The surface covered by this nanobody lay on large ribosomal subunit protein uL30 from Acidimicrobiales. It took in a helix bearing R58 and A62, loops bearing R24, P65 and H66, and strands bearing L18 and V68 to V70. Every structure and effect described here was computed, with each verdict resting on a predicted interface rather than an assay.

Target sequence: MTPARSRSGASADAQAALRVTQVRSSASTKPKHRGTLRALGLRGVGRSRVLPDRPDVRGMIARVPHLVEVTEASAEELASEREKIEAVRATHRAAERRATTPGGTT

Starting nanobody: QVQLQESGGGLVQAGGSLRLSCAASGITISDNAMAWYRQTPGKQRERIAIILPDGDTYYVDSVKGRFTISRDDAKNTMYLQMNSLIPEDTAVYYCNLISITEDSLTFFWGRGTQVTVSS

Backbone model:
Amino acid sequence: MTPARSRSGASADAQAALRVTQVRSSASTKPKHRGTLRALGLRGVGRSRVLPDRPDVRGMIARVPHLVEVTEASAEELASEREKIEAVRATHRAAERRATTPGGTT
Amino acid sequence: QVQLQESGGGLVQAGGSLRLSCAASGITISDNAMAWYRQTPGKQRERIAIILPDGDTYYVDSVKGRFTISRDDAKNTMYLQMNSLIPEDTAVYYCNLISITEDSLTFFWGRGTQVTVSS
């Protein structure tokens, strides 16, 4: 770990990404903390999301530092994460269309 | 310039106790979440305890009841009291501070202090 490098001073215009991983169960946490985890898209211990390094994301992390760990992620990882999410959403839309037609599964 | 300095590590017999310290300069610790991590060779660094600005503390199961994280705001120093030590607690222990500002999220780390628990 090389903690001496400053990231904030180098890129007023650049987007940095954050990998946020849930490391503690939300089952015994306060309701507001569970809401924050949902807003981060985290639904269980070991689950991760790659999110943009934006003030709203930083604020959410600041509310639940005991439930998550954060590491740096690249813009390429953020784009890959977005592609995965869109592929899952497309699959769900196709499944919903099949479920609303005669012969869909129950 | 933010600096974190661990001290208090060493060799101790099983069943013994150690108190680790993390002195901070260049930043106020009471405004930030701070944590202790540990790492054994060949494994990923593990966060074992965290203290929040409001004073709330959280521990992993393997150290609950044996370790206590605390801080002294006047000395700008965080502590880890480690009791009932077992050989499995042998690791390098790291102090961590997460600084969140309007412009950035930055992790600060100490250099680590070795704790060795002999049977």
């Amino acid at each position: 770990m090389t903690p001496a490098r400053s990231r904030s001073g180098a890129s007023a215009d650049a987007q940095a990404a954050l990998r946020v991983t849930q490391v503690r169960s939300s089952a015994s946490t306060k309701p507001k903390h569970r809401g924050t985890l949902r807003a981060l898209g985290l639904r269980g211990v070991g689950r991760s999301r790659v999110l943009p390094d934006r003030p709203d994301v930083r604020g959410m992390i600041a509310r639940v530092p005991h439930l998550v760990e954060v590491t740096e992620a690249s813009a390429e990882e953020l784009a890959s994460e977005r592609e995965k999410i869109e592929a899952v959403r497309a699959t769900h839309r196709a499944a919903e269309r099949r479920a609303t037609t005669p012969g869909g599964t129950t | 310039q933010v600096q974190l300095q661990e001290s208090g590590g060493g060799l101790v017999q099983a069943g013994g106790s150690l108190r680790l310290s993390c002195a901070a300069s260049g930043i106020t610790i009471s405004d930030n979440a701070m944590a202790w991590y540990r790492q054994t060779p060949g494994k990923q660094r593990e966060r074992i305890a965290i203290i929040l600005p409001d004073g709330d503390t959280y521990y992993v199961d393997s150290v609950k009841g044996r370790f206590t994280i605390s801080r002294d705001d006047a000395k700008n120093t965080m502590y880890l009291q480690m009791n009932s030590l077992i050989p499995e607690d042998t690791a390098v222990y790291y102090c961590n501070l997460i600084s969140i500002t309007e412009d950035s999220l930055t992790f600060f780390w100490g250099r680590g202090t070795q704790v060795t628990v002999s049977s």

Residues are numbered sequentially along each chain, without an antibody numbering scheme. At the start, the binder's CDR3 reached the target's helix and strands, while CDR1 and CDR2 met its loops. R47, in the binder's framework, hydrogen-bonded to the backbone of target P65, H66 and V68. This design was the first baseline, meaning the best design so far, on which each trial was built.

The first trial made three replacements in CDR3: I98S, T101N and S104D. Next to the baseline, this variant was predicted to bind the target far worse. Binder I98 had made no steady contact, T101 had hydrogen-bonded through its backbone to target R58, and S104 had grazed the same arginine. The variant could not be placed with confidence, and no one replacement could be blamed.

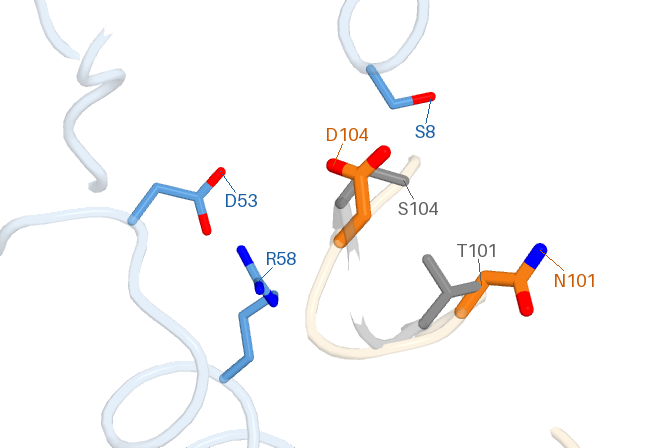
S104D and T101N laid onto the earlier pose, with old side chains in gray, new ones in orange, and target S8, D53 and R58 in blue. Each close-up shows one of several predicted models, with close polar atoms joined by dashes; a bond that most other predictions lack is treated as absent in the text.

Following Y58H in CDR2, the target was expected to be bound less well than by the baseline. The binder's tyrosine had rested against target R24 and H66, whereas the histidine variant had no reliable pose. A broad aromatic ring can lie along an arginine or a histidine, and the smaller, more polar imidazole probably served less well.

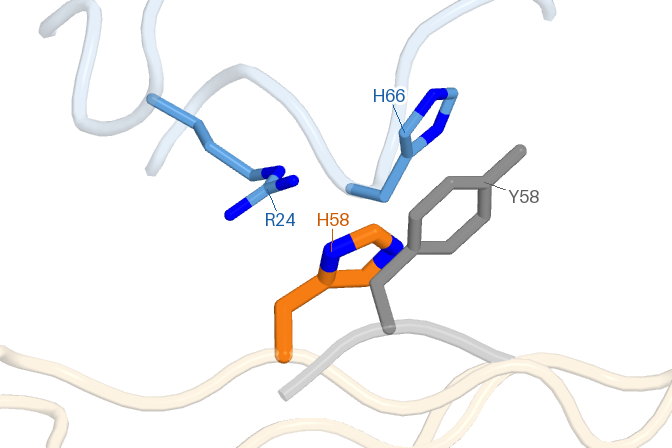
Y58H beside target R24 and H66.

According to the prediction, the T101S variant bound the target worse than the baseline. Its placement was uncertain. Serine could in principle make the same backbone hydrogen bond to target R58 as threonine, so the contacts did not explain the loss.

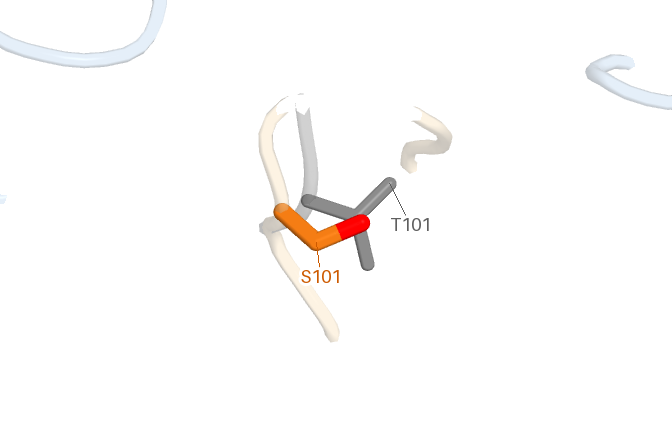
T101S laid onto the earlier pose, with no target residue close enough to draw.

The fourth trial combined Y59R in CDR2 with E102I and S104N in CDR3. Predicted binding was weaker than the baseline's. The backbones of binder Y59 and E102 had hydrogen-bonded to target R24 and R58 respectively, and S104 had brushed R58. No dependable pose emerged. Adding a positive charge and removing a negative one near target arginines may have hurt, though neither change was tested alone.

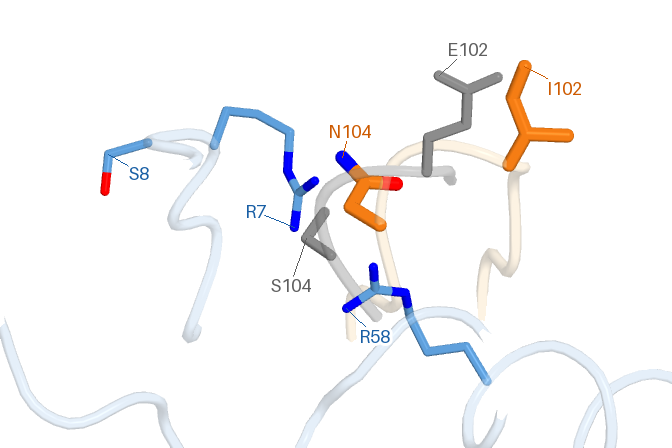
S104N and E102I with target R7, S8 and R58.

Following L105Y in CDR3, the target was predicted to be bound far worse than by the baseline. The binder's leucine had nestled against target L18 and R58, and with tyrosine the complex could not be modelled confidently. A long, rigid ring ending in a hydroxyl was probably a poor match for the space leucine had filled.

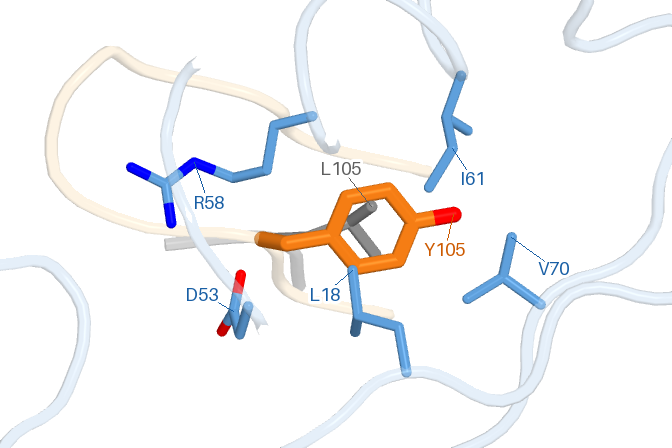
L105Y among target L18, D53, R58, I61 and V70.

According to the prediction, F107L in CDR3 gave better binding than the baseline. Phenylalanine had lain against target V70, while leucine only skimmed R5, V70 and T71. The pose shifted, however: binder L105 gained a backbone hydrogen bond to target D53, and binder L52 lost touch with target H66. The smaller side chain may have helped by letting the loop settle differently. This variant became the baseline.

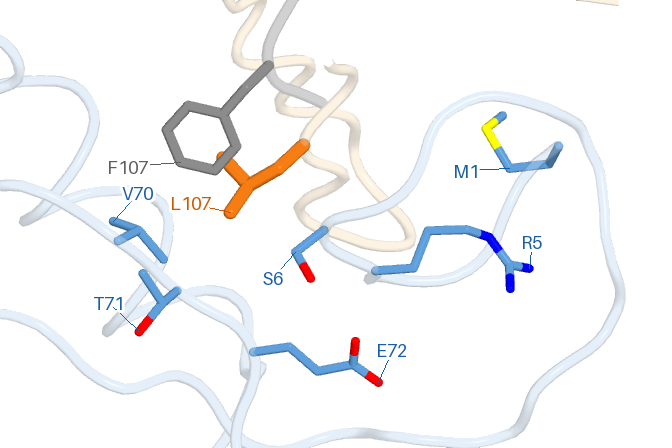
F107L with target residues including R5, V70, T71 and E72.

The seventh trial brought A33P in CDR1 together with S104G and T106R in CDR3. Next to the baseline, the variant was predicted to bind better. Proline sat against target P65 as alanine had, and glycine, like serine, hardly reached target D53 and R58. Binder T106 had leaned on target R5, but arginine found no steady partner. Elsewhere, binder L52 regained target H66. Proline stiffens a backbone and glycine frees it, so loop shape may have mattered, but the credit could not be divided. All three were carried forward.

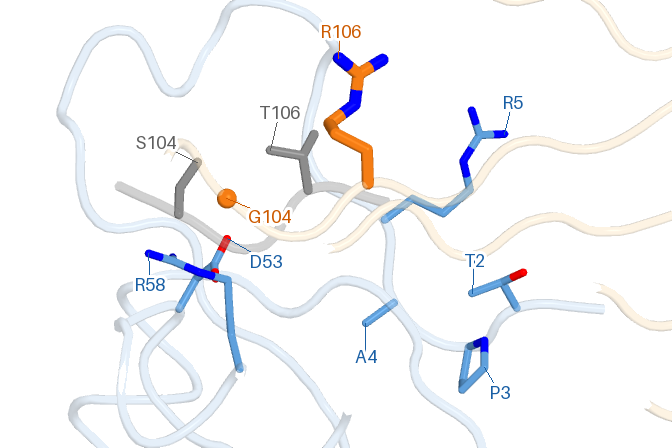
S104G and T106R with target residues including R5, D53 and R58.

Following L105I, the target was expected to be bound worse than by the baseline. By now the binder's leucine touched target L18, R58, I61 and V70. Isoleucine kept the backbone hydrogen bond to D53 and the other contacts, but lost V70. The two side chains are isomers, and branching nearer the backbone apparently filled this hydrophobic patch less completely.

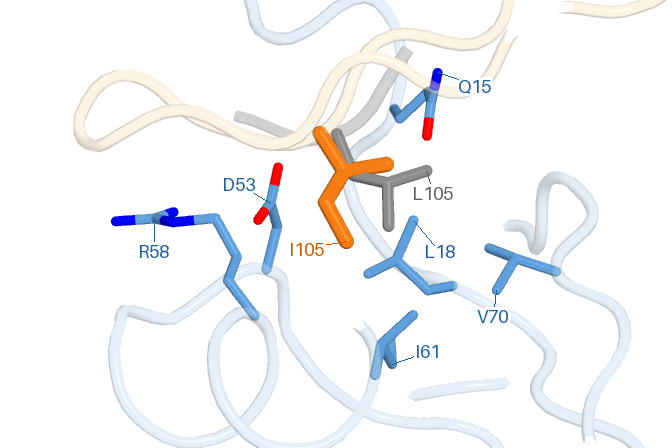
L105I among target residues including L18, R58, I61 and V70.

The ninth trial tried T101S again, on the newer design. According to the prediction, it bound no differently from the baseline. Serine preserved threonine's backbone hydrogen bond to target R58. Since the same replacement had been unfavorable earlier, its effect seemed to depend on the surrounding design. Threonine stayed.

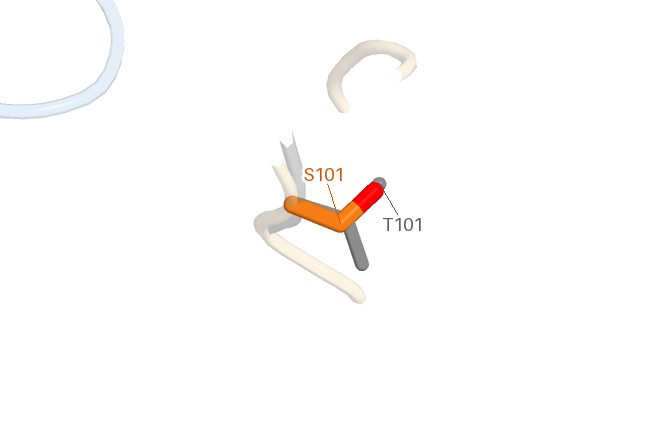
T101S, with no target residue near enough to be shown.

Next to the baseline, a variant with Y58R, L105G and L107N was predicted to bind far worse. It had no trustworthy pose. The binder had given up the ring against target R24 and H66, the leucine in the hydrophobic patch, and the leucine that now rested on target T71. Lost packing and a positive charge beside R24 were both plausible causes.

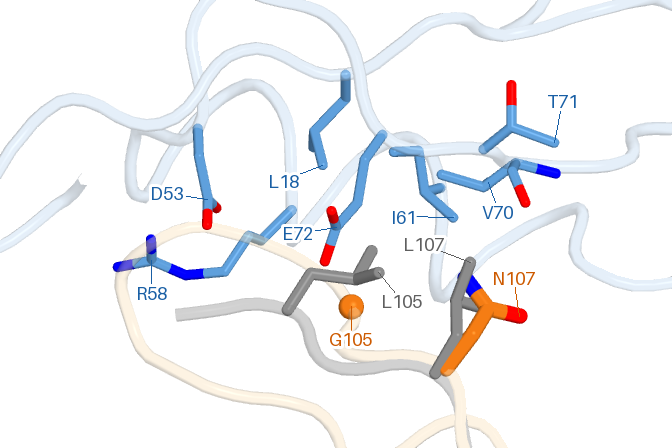
L105G and L107N laid onto the earlier pose, near target residues including L18, I61, V70 and T71.

Following P33L, the target was expected to be bound about as well as by the baseline. Leucine took over proline's contact with target P65, although binder L52 parted from target H66 and binder L107 from target T71. Proline's ring therefore seemed dispensable, but with no gain from leucine it was kept.

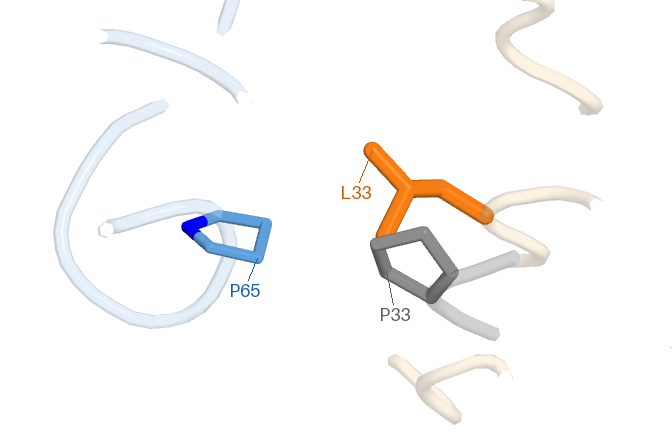
P33L against target P65.

The twelfth trial joined Y58I, L105D and L107F. According to the prediction, the variant bound far worse than the baseline. No convincing pose remained to show what became of the contacts with target R24 and H66, the patch around L18, or T71. Burying aspartate among hydrophobic residues is usually costly, but the binder had also lost its tyrosine and returned to the less favored phenylalanine.

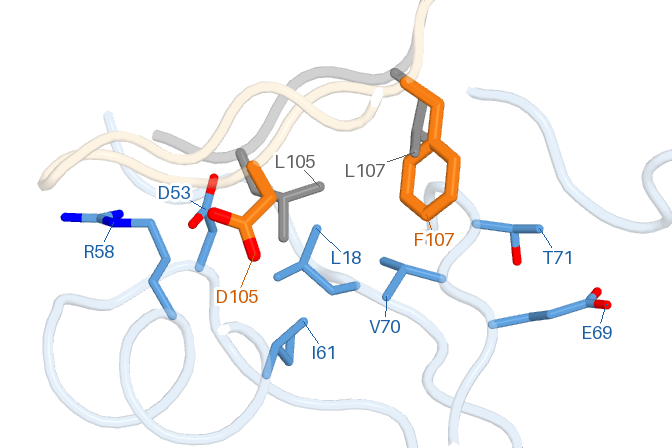
L105D and L107F laid onto the earlier pose, near target residues including L18, I61, V70 and T71.

Next to the baseline, the I98M variant was predicted to bind better. Isoleucine at this CDR3 position had made no lasting contact, whereas methionine reached target I61 and V70. Its longer, flexible, nonpolar chain probably bridged a gap to the same patch that binder L105 covered. The variant became the new baseline.

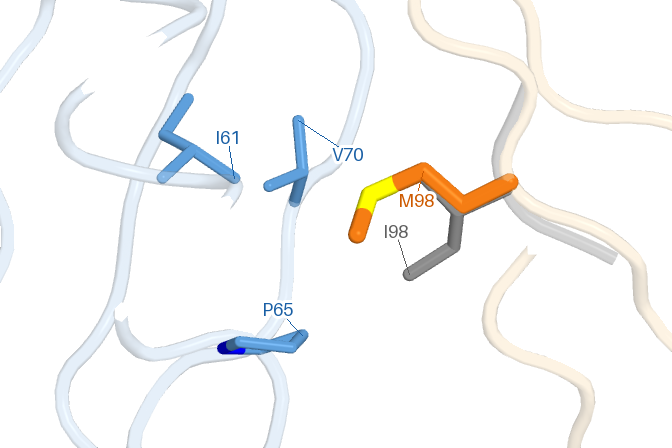
I98M with target I61, P65 and V70.

Following P33M, L52D and M98W together, the target was expected to be bound far worse than by the baseline. Binder P33 had touched target P65, L52 had covered P65 and H66, and M98 had met I61 and V70. The variant's position could not be established. Aspartate against a proline ring, or bulky tryptophan in methionine's place, could each have been responsible.

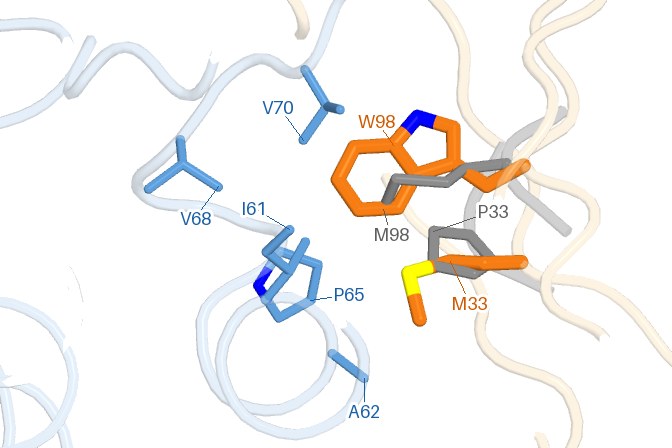
M98W and P33M with target I61, A62, P65, V68 and V70.

According to the prediction, L107I left binding about the same as the baseline's. Isoleucine retained leucine's contact with target T71 and added V70. This position seemed less particular about branching than binder position 105, and leucine remained.

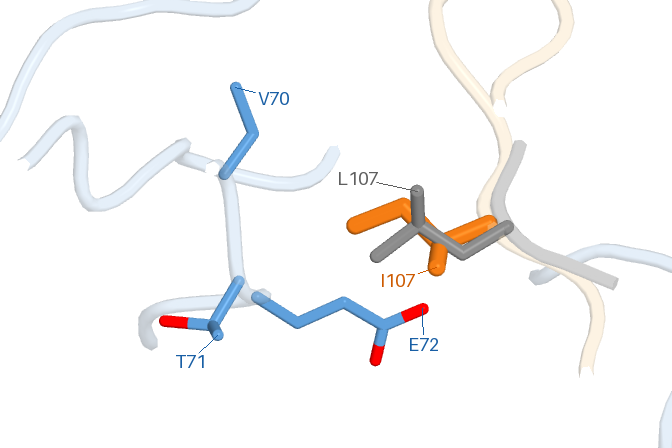
L107I beside target V70, T71 and E72.

The sixteenth trial made Y58N, T101R and L105I. Next to the baseline, the variant was predicted to bind far worse. Its pose was too uncertain to read. L105I had already been unfavorable alone, and here the binder also lost its ring against target R24 and H66 and gained an arginine where its backbone had met target R58. Their separate shares were unknown.

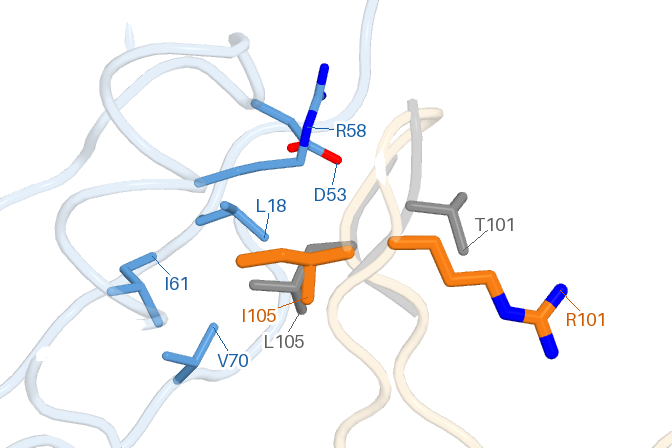
L105I and T101R with target L18, D53, R58, I61 and V70.

Following L107W, the target was expected to be bound worse than by the baseline. Leucine had rested only on target T71, while tryptophan spread over L18, V70, T71 and E72 and hydrogen-bonded to the V70 backbone. The wider contact thus failed to account for the result. Taken with phenylalanine's showing, it suggested that a bulky ring here kept the loop from seating well.

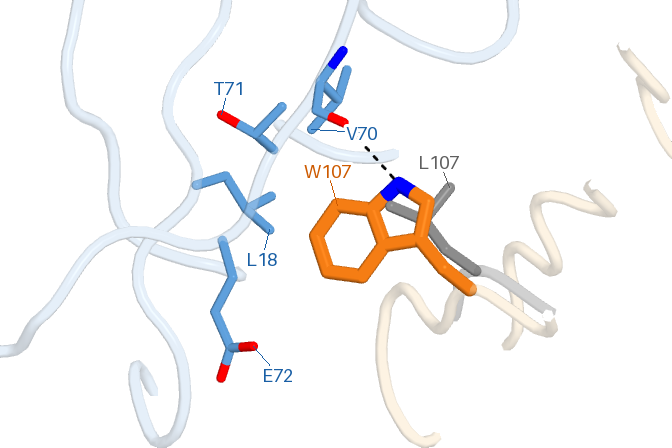
L107W with target L18, V70, T71 and E72.

According to the prediction, the G104D variant bound no differently from the baseline. Aspartate, like glycine, only grazed target D53 and R58. It apparently sat too far out for attraction to the arginine or repulsion from the aspartate to tell, and glycine was retained.

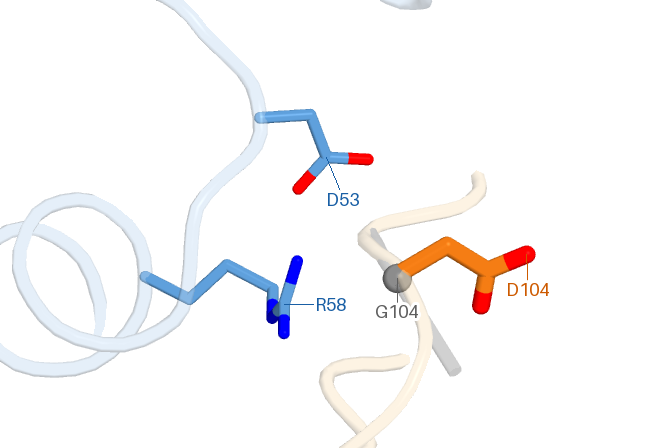
G104D near target D53 and R58.

The nineteenth trial combined P33L, I50N in CDR2, and G104Y. Next to the baseline, the variant was predicted to bind far worse. Leucine still met target P65, and tyrosine remained at the fringe of target D53 and R58. Binder I50 had pressed on target H66, but asparagine only brushed P65 and H66. As P33L had been neutral earlier, that loss of nonpolar packing was a likely cause, although G104Y could not be excluded.

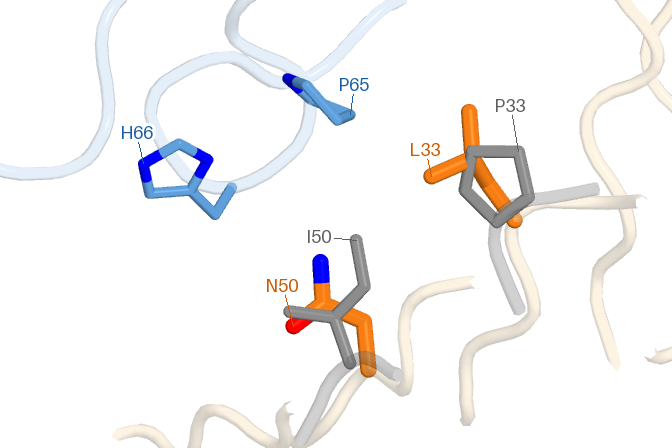
I50N and P33L with target P65 and H66.

The best design overall came from the thirteenth trial and carried A33P, I98M, S104G, T106R and F107L. It was predicted to bind far better than the starting nanobody, with moderate confidence in the modelled interface.

Final nanobody: QVQLQESGGGLVQAGGSLRLSCAASGITISDNPMAWYRQTPGKQRERIAIILPDGDTYYVDSVKGRFTISRDDAKNTMYLQMNSLIPEDTAVYYCNLMSITEDGLRLFWGRGTQVTVSS

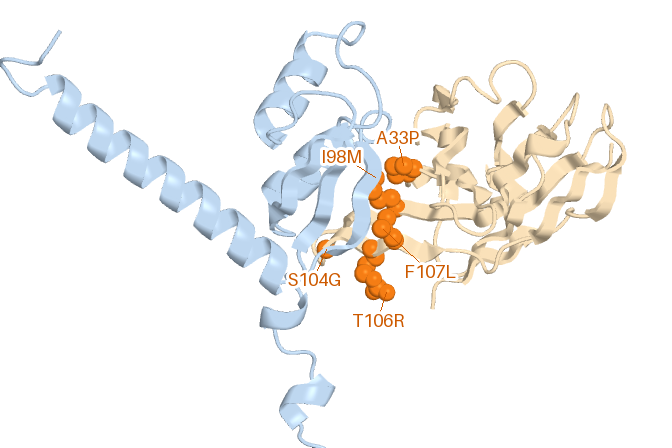
The whole final complex, with the target in pale blue, the binder in pale orange, and side chains that differ from the start as orange spheres.

For this target, the predictions favored nonpolar side chains of the right shape over L18, I61 and V70: leucine at binder position 105 and methionine at 98. Beside target T71, they preferred leucine or isoleucine at binder 107 to an aromatic ring. Over the target's loops, they favored tyrosine at binder 58 against R24 and H66 and, less certainly, nonpolar residues at binder 50 and 52 against H66 and P65. Binder 33 accepted proline or leucine, and 104 glycine or aspartate.

The final model also kept binder R47 bonded to the target's backbone, I100 against target R58 and A62, and backbone hydrogen bonds from binder 59 to target R24, from 101 and 102 to R58, and from 105 to D53. The predictions argued against tyrosine or isoleucine at binder 105, histidine at 58 and large rings at 107. Polar or charged residues at 50, 52 and 105 also looked unfavorable, though they were tried only in combinations.